Q: How does a binder grip a surface where exposed aromatic rings, which favor cover from water, sit among arginines, which favor water or an opposite charge? That is the problem at this site on a MerR-family DNA-binding transcriptional regulator from Micromonosporaceae.

The target sequence is: MDISTEERGLSVGEAAARVGLTTYTLRWYEQEGLVAPVGRDSAGRRRYTESDVNWLVLLTRLRRTGMPVRDMRRYAELARLGDRTLGARRALFEAHRARVLARMAELTEDLEVLDHKIDIYRRAEEEQA

The starting minibinder, 63 residues long, is: QPLSSDTADLFEEFVEENADRIRRRARRRGGYDDDDDLEDAVFRALMEEFLREMERRRRRRRR

Backbone model:
């Protein structure tokens, strides 16, 4: 992305491509309050700033780790209120981190089962040889 | 345990299944100044249909 694009912002299509979402998902985020209303140029077209894109990247990571939309919306609301909500925002992320760690532990246990089954079949195949 | 469905995932699935049909319908009607106006109209129709589908699924779970 060149400096001219950074100064004028990205179209909804360019922003969607950058973060790996559809343009309809970006519109949905705006409607659901997950992003602040995106600026528009003089023709009324959406213009995503670099700050908007960085926010979208954060939301994508939160979703990939399983944060429910209601929690993401709450986070966005808190973020818009500024520094007086730093503690509440930290607490929200700490709770989410704990849930992610618990899921990682569960997946690790499940992976051990898979490893065992894979080993069983590998040995059985070797015995057929 | 299976992972619970999230509304964002459900919306994205709905878009994948329905956006082309809704876009074709919007194009036949015409009257859009540019692609952004068309896509805004498509999005509004997607949302309307998605919300009706989610309400239908909620009612079926109650039965």
């Amino acid at each position: 992305m060149d400096i001219s694009t950074e100064e004028r912002g990205l179209s909804v299509g360019e922003a969607a491509a950058r973060v790996g979402l559809t343009t309809y998902t970006l519109r949905w985020y705006e409607q659901e309050g997950l992003v602040a209303p995106v600026g528009r140029d003089s023709a009324g077209r959406r213009r995503y700033t670099e700050s908007d894109v960085n926010w979208l990247v954060l939301l994508t990571r939160l979703r990939r780790t399983g944060m429910p939309v209601r929690d993401m919306r709450r986070y966005a609301e808190l973020a818009r209120l500024g520094d007086r909500t730093l503690g509440a925002r930290r607490a929200l992320f700490e709770a989410h981190r704990a849930r992610v760690l618990a899921r990682m532990a569960e997946l690790t246990e499940d992976l051990e089962v898979l490893d065992h089954k894979i080993d069983i079949y590998r040995r059985a195949e070797e015995e057929q040889a | 345990q299976p992972l619970s469905s999230d509304t964002a995932d459900l919306f994205e699935e709905f878009v994948e299944e329905n956006a082309d049909r809704i876009r074709r319908r919007a194009r036949r009607r015409g009257g859009y100044d540019d692609d952004d106006d068309l896509e805004d109209a498509v999005f509004r129709a997607l949302m309307e249909e998605f919300l009706r589908e989610m309400e239908r699924r909620r009612r079926r779970r109650r039965r």

A: All structures and binding outcomes here are computed rather than measured. In the starting model, two binder helices gather around the target's Tyr24 and Trp28, while acidic side chains meet its Arg27, Arg46 and Arg63. Each mutant is made from, and compared with, the best design so far, called the incumbent.

Q: What does Asp6Tyr do in the binder's opening loop?

A: It is predicted to impair binding severely. Asp6 hydrogen-bonds to the backbone of target Val69, whereas tyrosine finds no stable partner. Binder Leu3 gains contact with target Trp28, Glu32 and Val69, but binder Ala8 and Glu12 lose their packing against target Arg63 and Thr25, respectively.

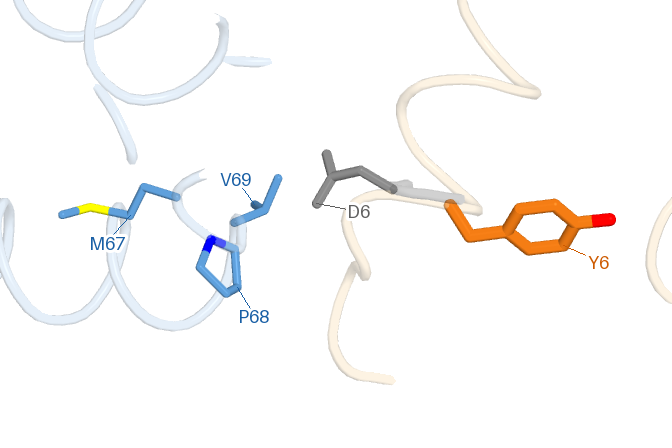
Asp6Tyr, with the old side chain in gray, the new one in orange, and target Met67, Pro68 and Val69 in blue. The close-ups each come from a single predicted structure, whose polar contacts are dashed; a bond that most other predictions lack is treated as absent in the text.

Q: And Asp6Phe, the same ring without the hydroxyl?

A: This mutant ranks far worse too. The bond to target Val69 disappears, and the ring makes no lasting contact. The binder shifts, and its Asp36 gains a salt bridge to target Arg46, apparently too little compensation.

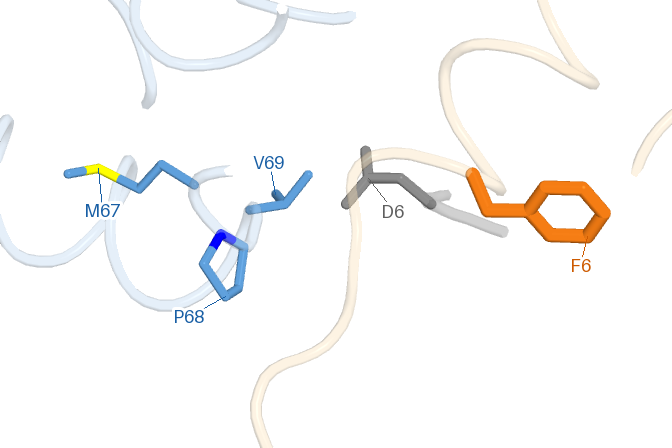
Asp6Phe, shown with target Met67, Pro68 and Val69.

Q: What about Asp6Trp?

A: It is predicted to bind much more weakly. Tryptophan also gives up the bond to target Val69 without a steady replacement. Together, these mutants suggest that the exposed backbone suits a small hydrogen-bond acceptor better than a bulky ring. Asp6 stays.

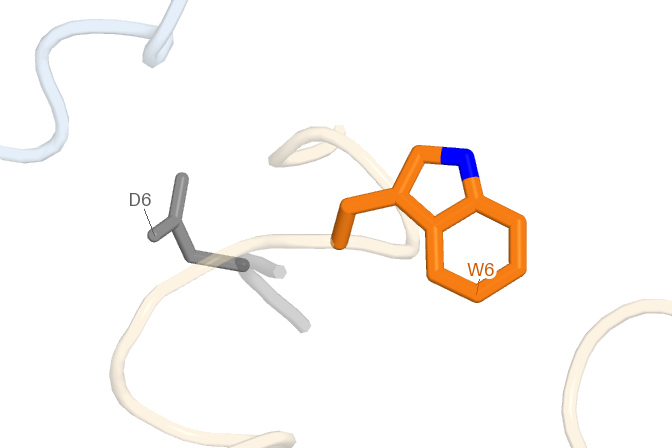
Asp6Trp, with the old binder laid onto the new pose and no target residue near enough to draw.

Q: How does Asp40Gln fare in the binder's second helix?

A: It underperforms badly in silico. Asp40 forms salt bridges with target Arg27 and Arg46. Glutamine can hydrogen-bond but has no charge, and the mutant cannot be placed reliably on the target, so its contacts are unknown.

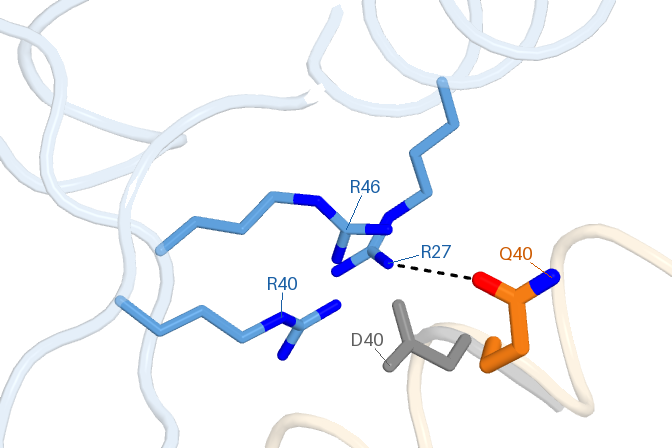
Asp40Gln, shown with target Arg27, Arg40 and Arg46.

Q: And Asp40Tyr?

A: That ranks far worse as well, again without a trustworthy binding arrangement. Both replacements remove the negative charge between the target's arginines, which is the likely common cause.

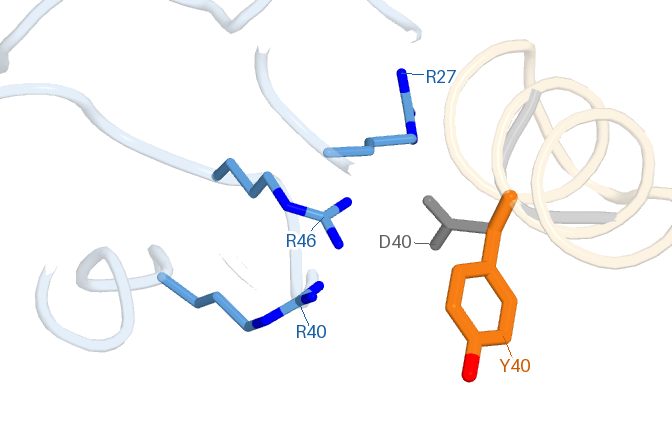
Asp40Tyr laid onto the earlier design's pose, with target Arg27, Arg40 and Arg46.

Q: What happens with Asp9Gly in the binder's first helix?

A: The edit is predicted to impair binding. A salt bridge with target Arg63 dwindles to a glancing contact. Binder Asp6 also loses its bond to target Val69, while binder Ala8 and Phe11 come away from target Arg63 and Tyr24, respectively. Besides removing a charge, glycine may loosen the helix.

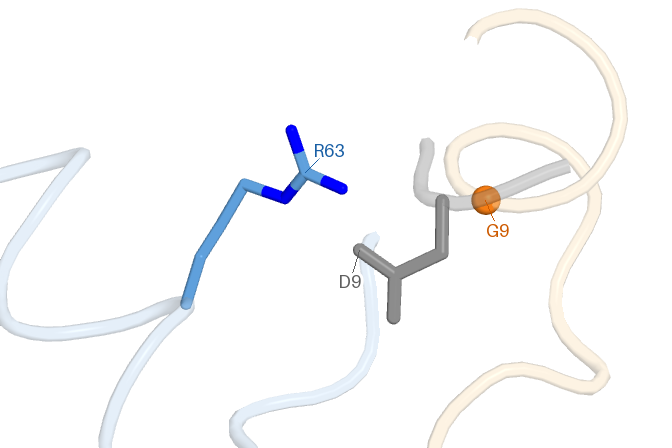
Asp9Gly, shown with target Arg63.

Q: What about Glu12Tyr, a turn further along?

A: It ranks far below the incumbent. Glu12 rests against target Thr25, hydrogen-bonds to it and pairs with target Arg63. A neutral, rigid ring probably cannot fill those roles together, though the mutant's placement is too uncertain to show what tyrosine does.

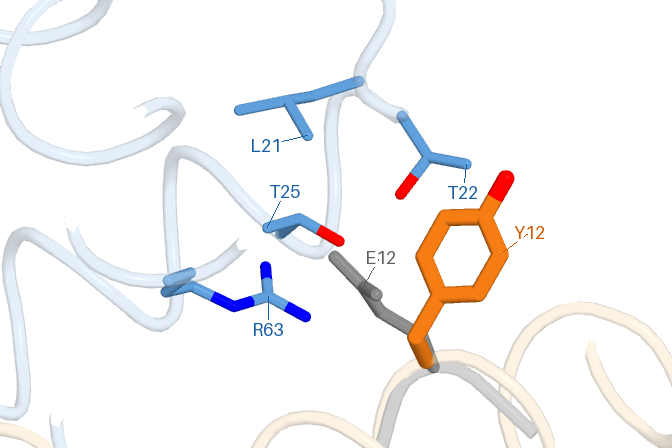
Glu12Tyr laid onto the earlier design's pose, with target Leu21, Thr22, Thr25 and Arg63.

Q: How does Phe43His do in the binder's second helix?

A: Much weaker binding is predicted. Phe43 nestles among target Tyr24, Arg27, Trp28 and Gln31, and with histidine no dependable complex emerges. The smaller, more polar ring plausibly covers this patch less well.

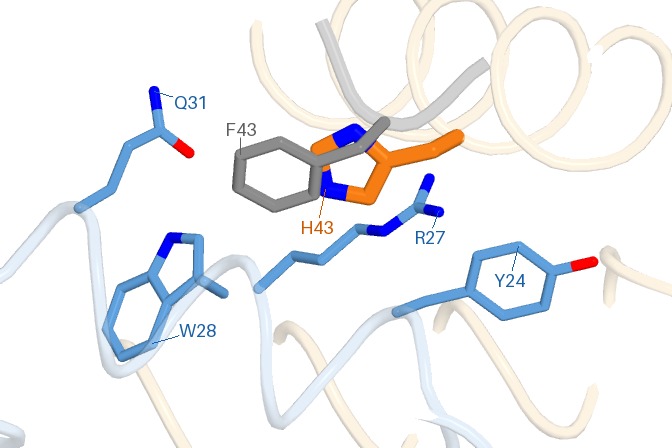
Phe43His, shown with target Tyr24, Arg27, Trp28 and Gln31.

Q: And Phe11Tyr, on the binder's first helix?

A: It underperforms in silico. Like phenylalanine, tyrosine lies against target Tyr24 and Trp28, and it adds a hydrogen bond to the Tyr24 backbone. The contacts alone do not explain the decline. Perhaps taking the hydroxyl out of water costs more than the bond repays.

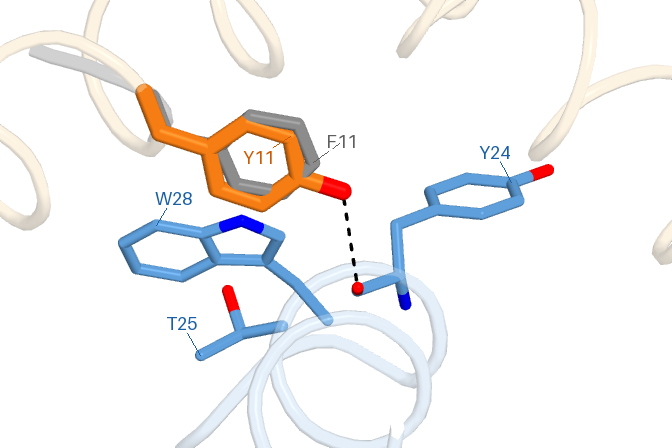
Phe11Tyr, shown with target Tyr24, Thr25 and Trp28.

Q: What does Asp36Glu do in the binder's second helix?

A: It is predicted to improve binding, and this mutant becomes the incumbent. Aspartate only leans on target Arg45. Glutamate keeps that contact and adds both a salt bridge to target Arg46 and a hydrogen bond to its backbone. The extra methylene seems to bring the same charge within reach of new partners.

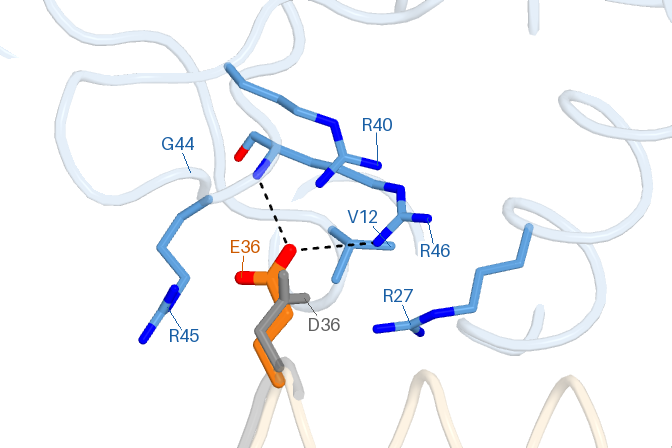
Asp36Glu, shown with target Val12, Arg27, Arg40, Gly44, Arg45 and Arg46.

Q: What about Glu39Asp, in the same helix?

A: It outperforms the incumbent in silico and is carried forward with Glu36. Either acid touches target Tyr24 and hydrogen-bonds to it, and binder Arg23 actually loses its hydrogen bond to that tyrosine. The gain is therefore not evident from the contacts, although a shorter side chain may sacrifice less freedom on binding.

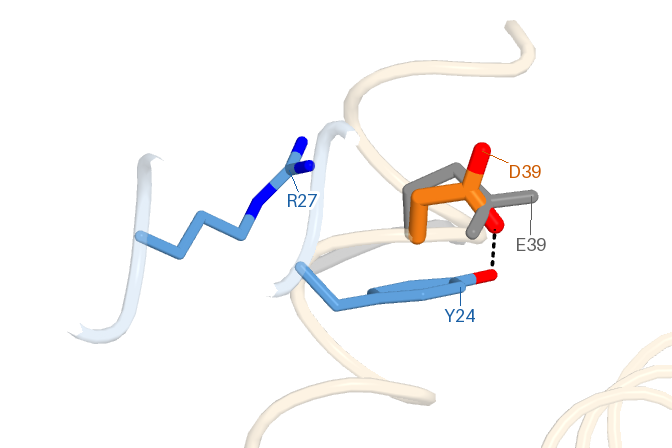
Glu39Asp, shown with target Tyr24 and Arg27.

Q: How does Thr7Pro fare, where the binder's first helix begins?

A: It ranks about the same, so Thr7 stays. Both residues sit against target Trp28. Proline is often tolerated at the start of a helix, where its missing amide hydrogen is not needed, and that may apply here.

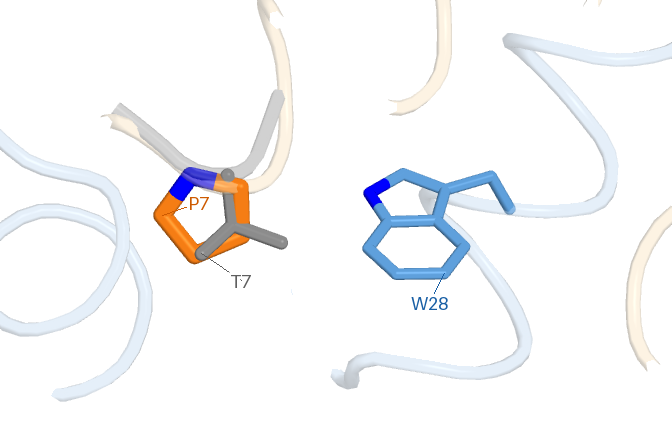
Thr7Pro, shown with target Trp28.

Q: And Ala19Val, later in that helix?

A: Predicted binding is essentially unchanged, and the edit is not kept. Valine contacts target Tyr24 as alanine does, and binder Arg23 regains its hydrogen bond to that residue. Taken with Glu39Asp, this suggests that the Arg23 bond counts for little.

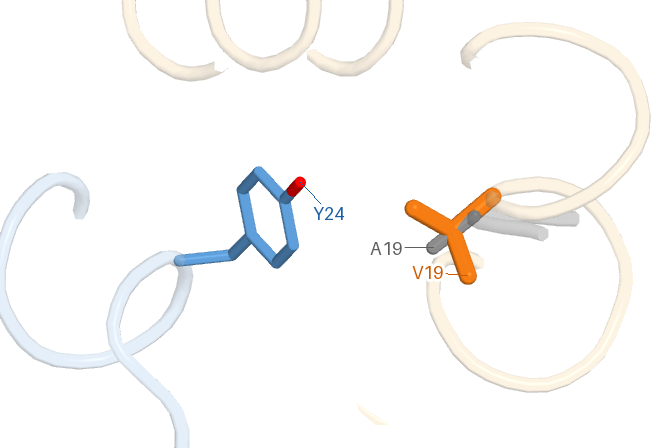
Ala19Val, shown with target Tyr24.

Q: What happens with Phe43Ser in the binder?

A: The mutant is predicted to bind more weakly. Serine keeps contact with target Arg27 but gives up Tyr24, Trp28 and Gln31. Binder Met47 picks up target Arg27 and Gln31, and binder Glu36 gains a salt bridge to target Arg45 while losing its bond to the Arg46 backbone. Binder Phe11 also leaves target Tyr24, and binder Glu12 loses its hydrogen bond to target Thr25. As with histidine, poorer nonpolar coverage is the likely problem.

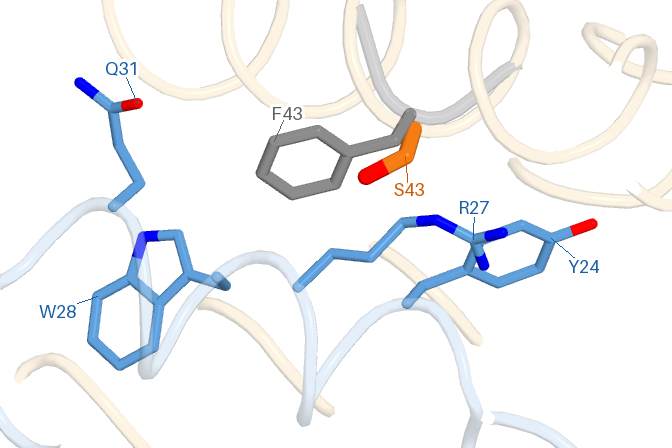
Phe43Ser, shown with target Tyr24, Arg27, Trp28 and Gln31.

Q: What about Asp20Ala, in the binder's first helix?

A: It ranks roughly level with the incumbent, which remains in place. Neither residue engages the target steadily, so an acid's value seems to depend on where it sits.

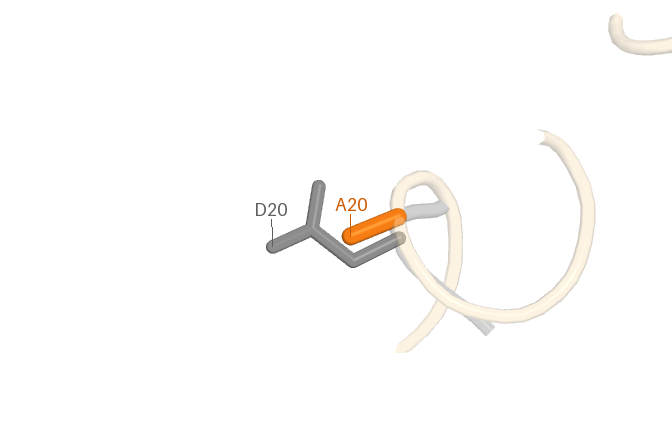
Asp20Ala, with no target residue near enough to draw.

Q: And Leu3Glu, in the binder's opening loop?

A: It makes no clear difference in silico, and Leu3 is retained. Leucine rests against target Arg103, while glutamate forms no lasting contact despite its complementary charge. This peripheral packing appears dispensable.

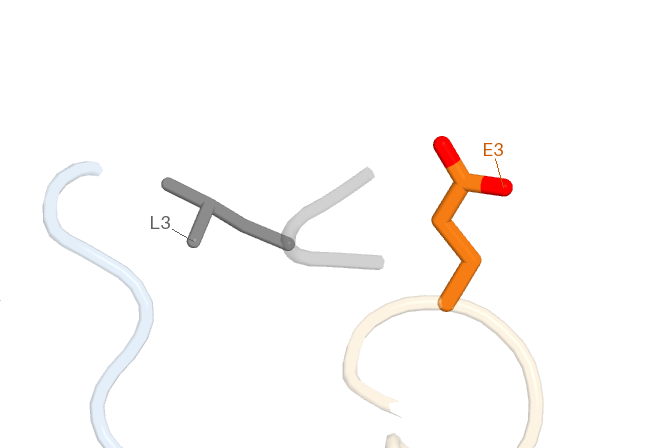
Leu3Glu, with the old binder laid onto the new pose and no target residue near enough to draw.

Q: Which design comes out best overall?

A: The one carrying Asp36Glu and Glu39Asp, which ranks far better than the start and has a confidently predicted interface. Its model also shows binder Asp34 pairing with target Arg45, and a backbone hydrogen bond from binder Glu36 to target Arg27.

Its sequence is: QPLSSDTADLFEEFVEENADRIRRRARRRGGYDDDEDLDDAVFRALMEEFLREMERRRRRRRR

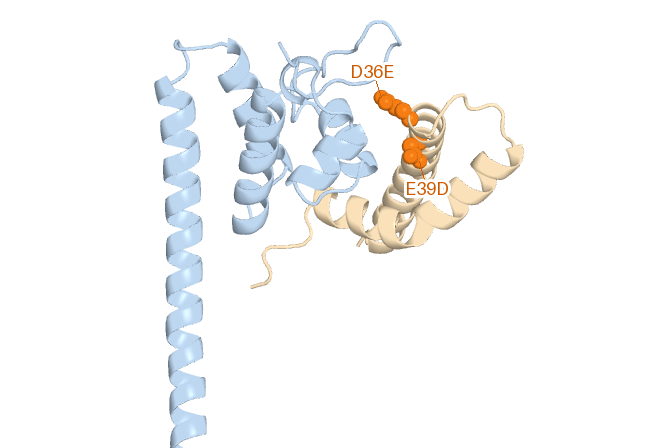
The whole final complex, with the target in pale blue, the binder in pale orange, and the Asp36Glu and Glu39Asp side chains as orange spheres.

Q: So what does this target want from a binder?

A: The predictions favor a nonpolar cover for target Tyr24 and Trp28, with phenylalanine at binder positions 11 and 43. Binder Ala8, Val15, Val42, Leu46 and Met47 line that patch too, though no edit tests them.

Around this core, they favor well-placed acids on the binder: Asp6 for the backbone of target Val69, Asp9 and Glu12 for target Arg63, and Asp40 for target Arg27 and Arg46. Length matters too, with glutamate preferred at binder position 36 and aspartate at 39.

Binder positions 3, 7, 19 and 20 tolerate the replacements tried. The predictions disfavor bulky rings at 6, glycine at 9, an added hydroxyl at 11, the neutral replacements tried at 12 and 40, and smaller polar side chains at 43.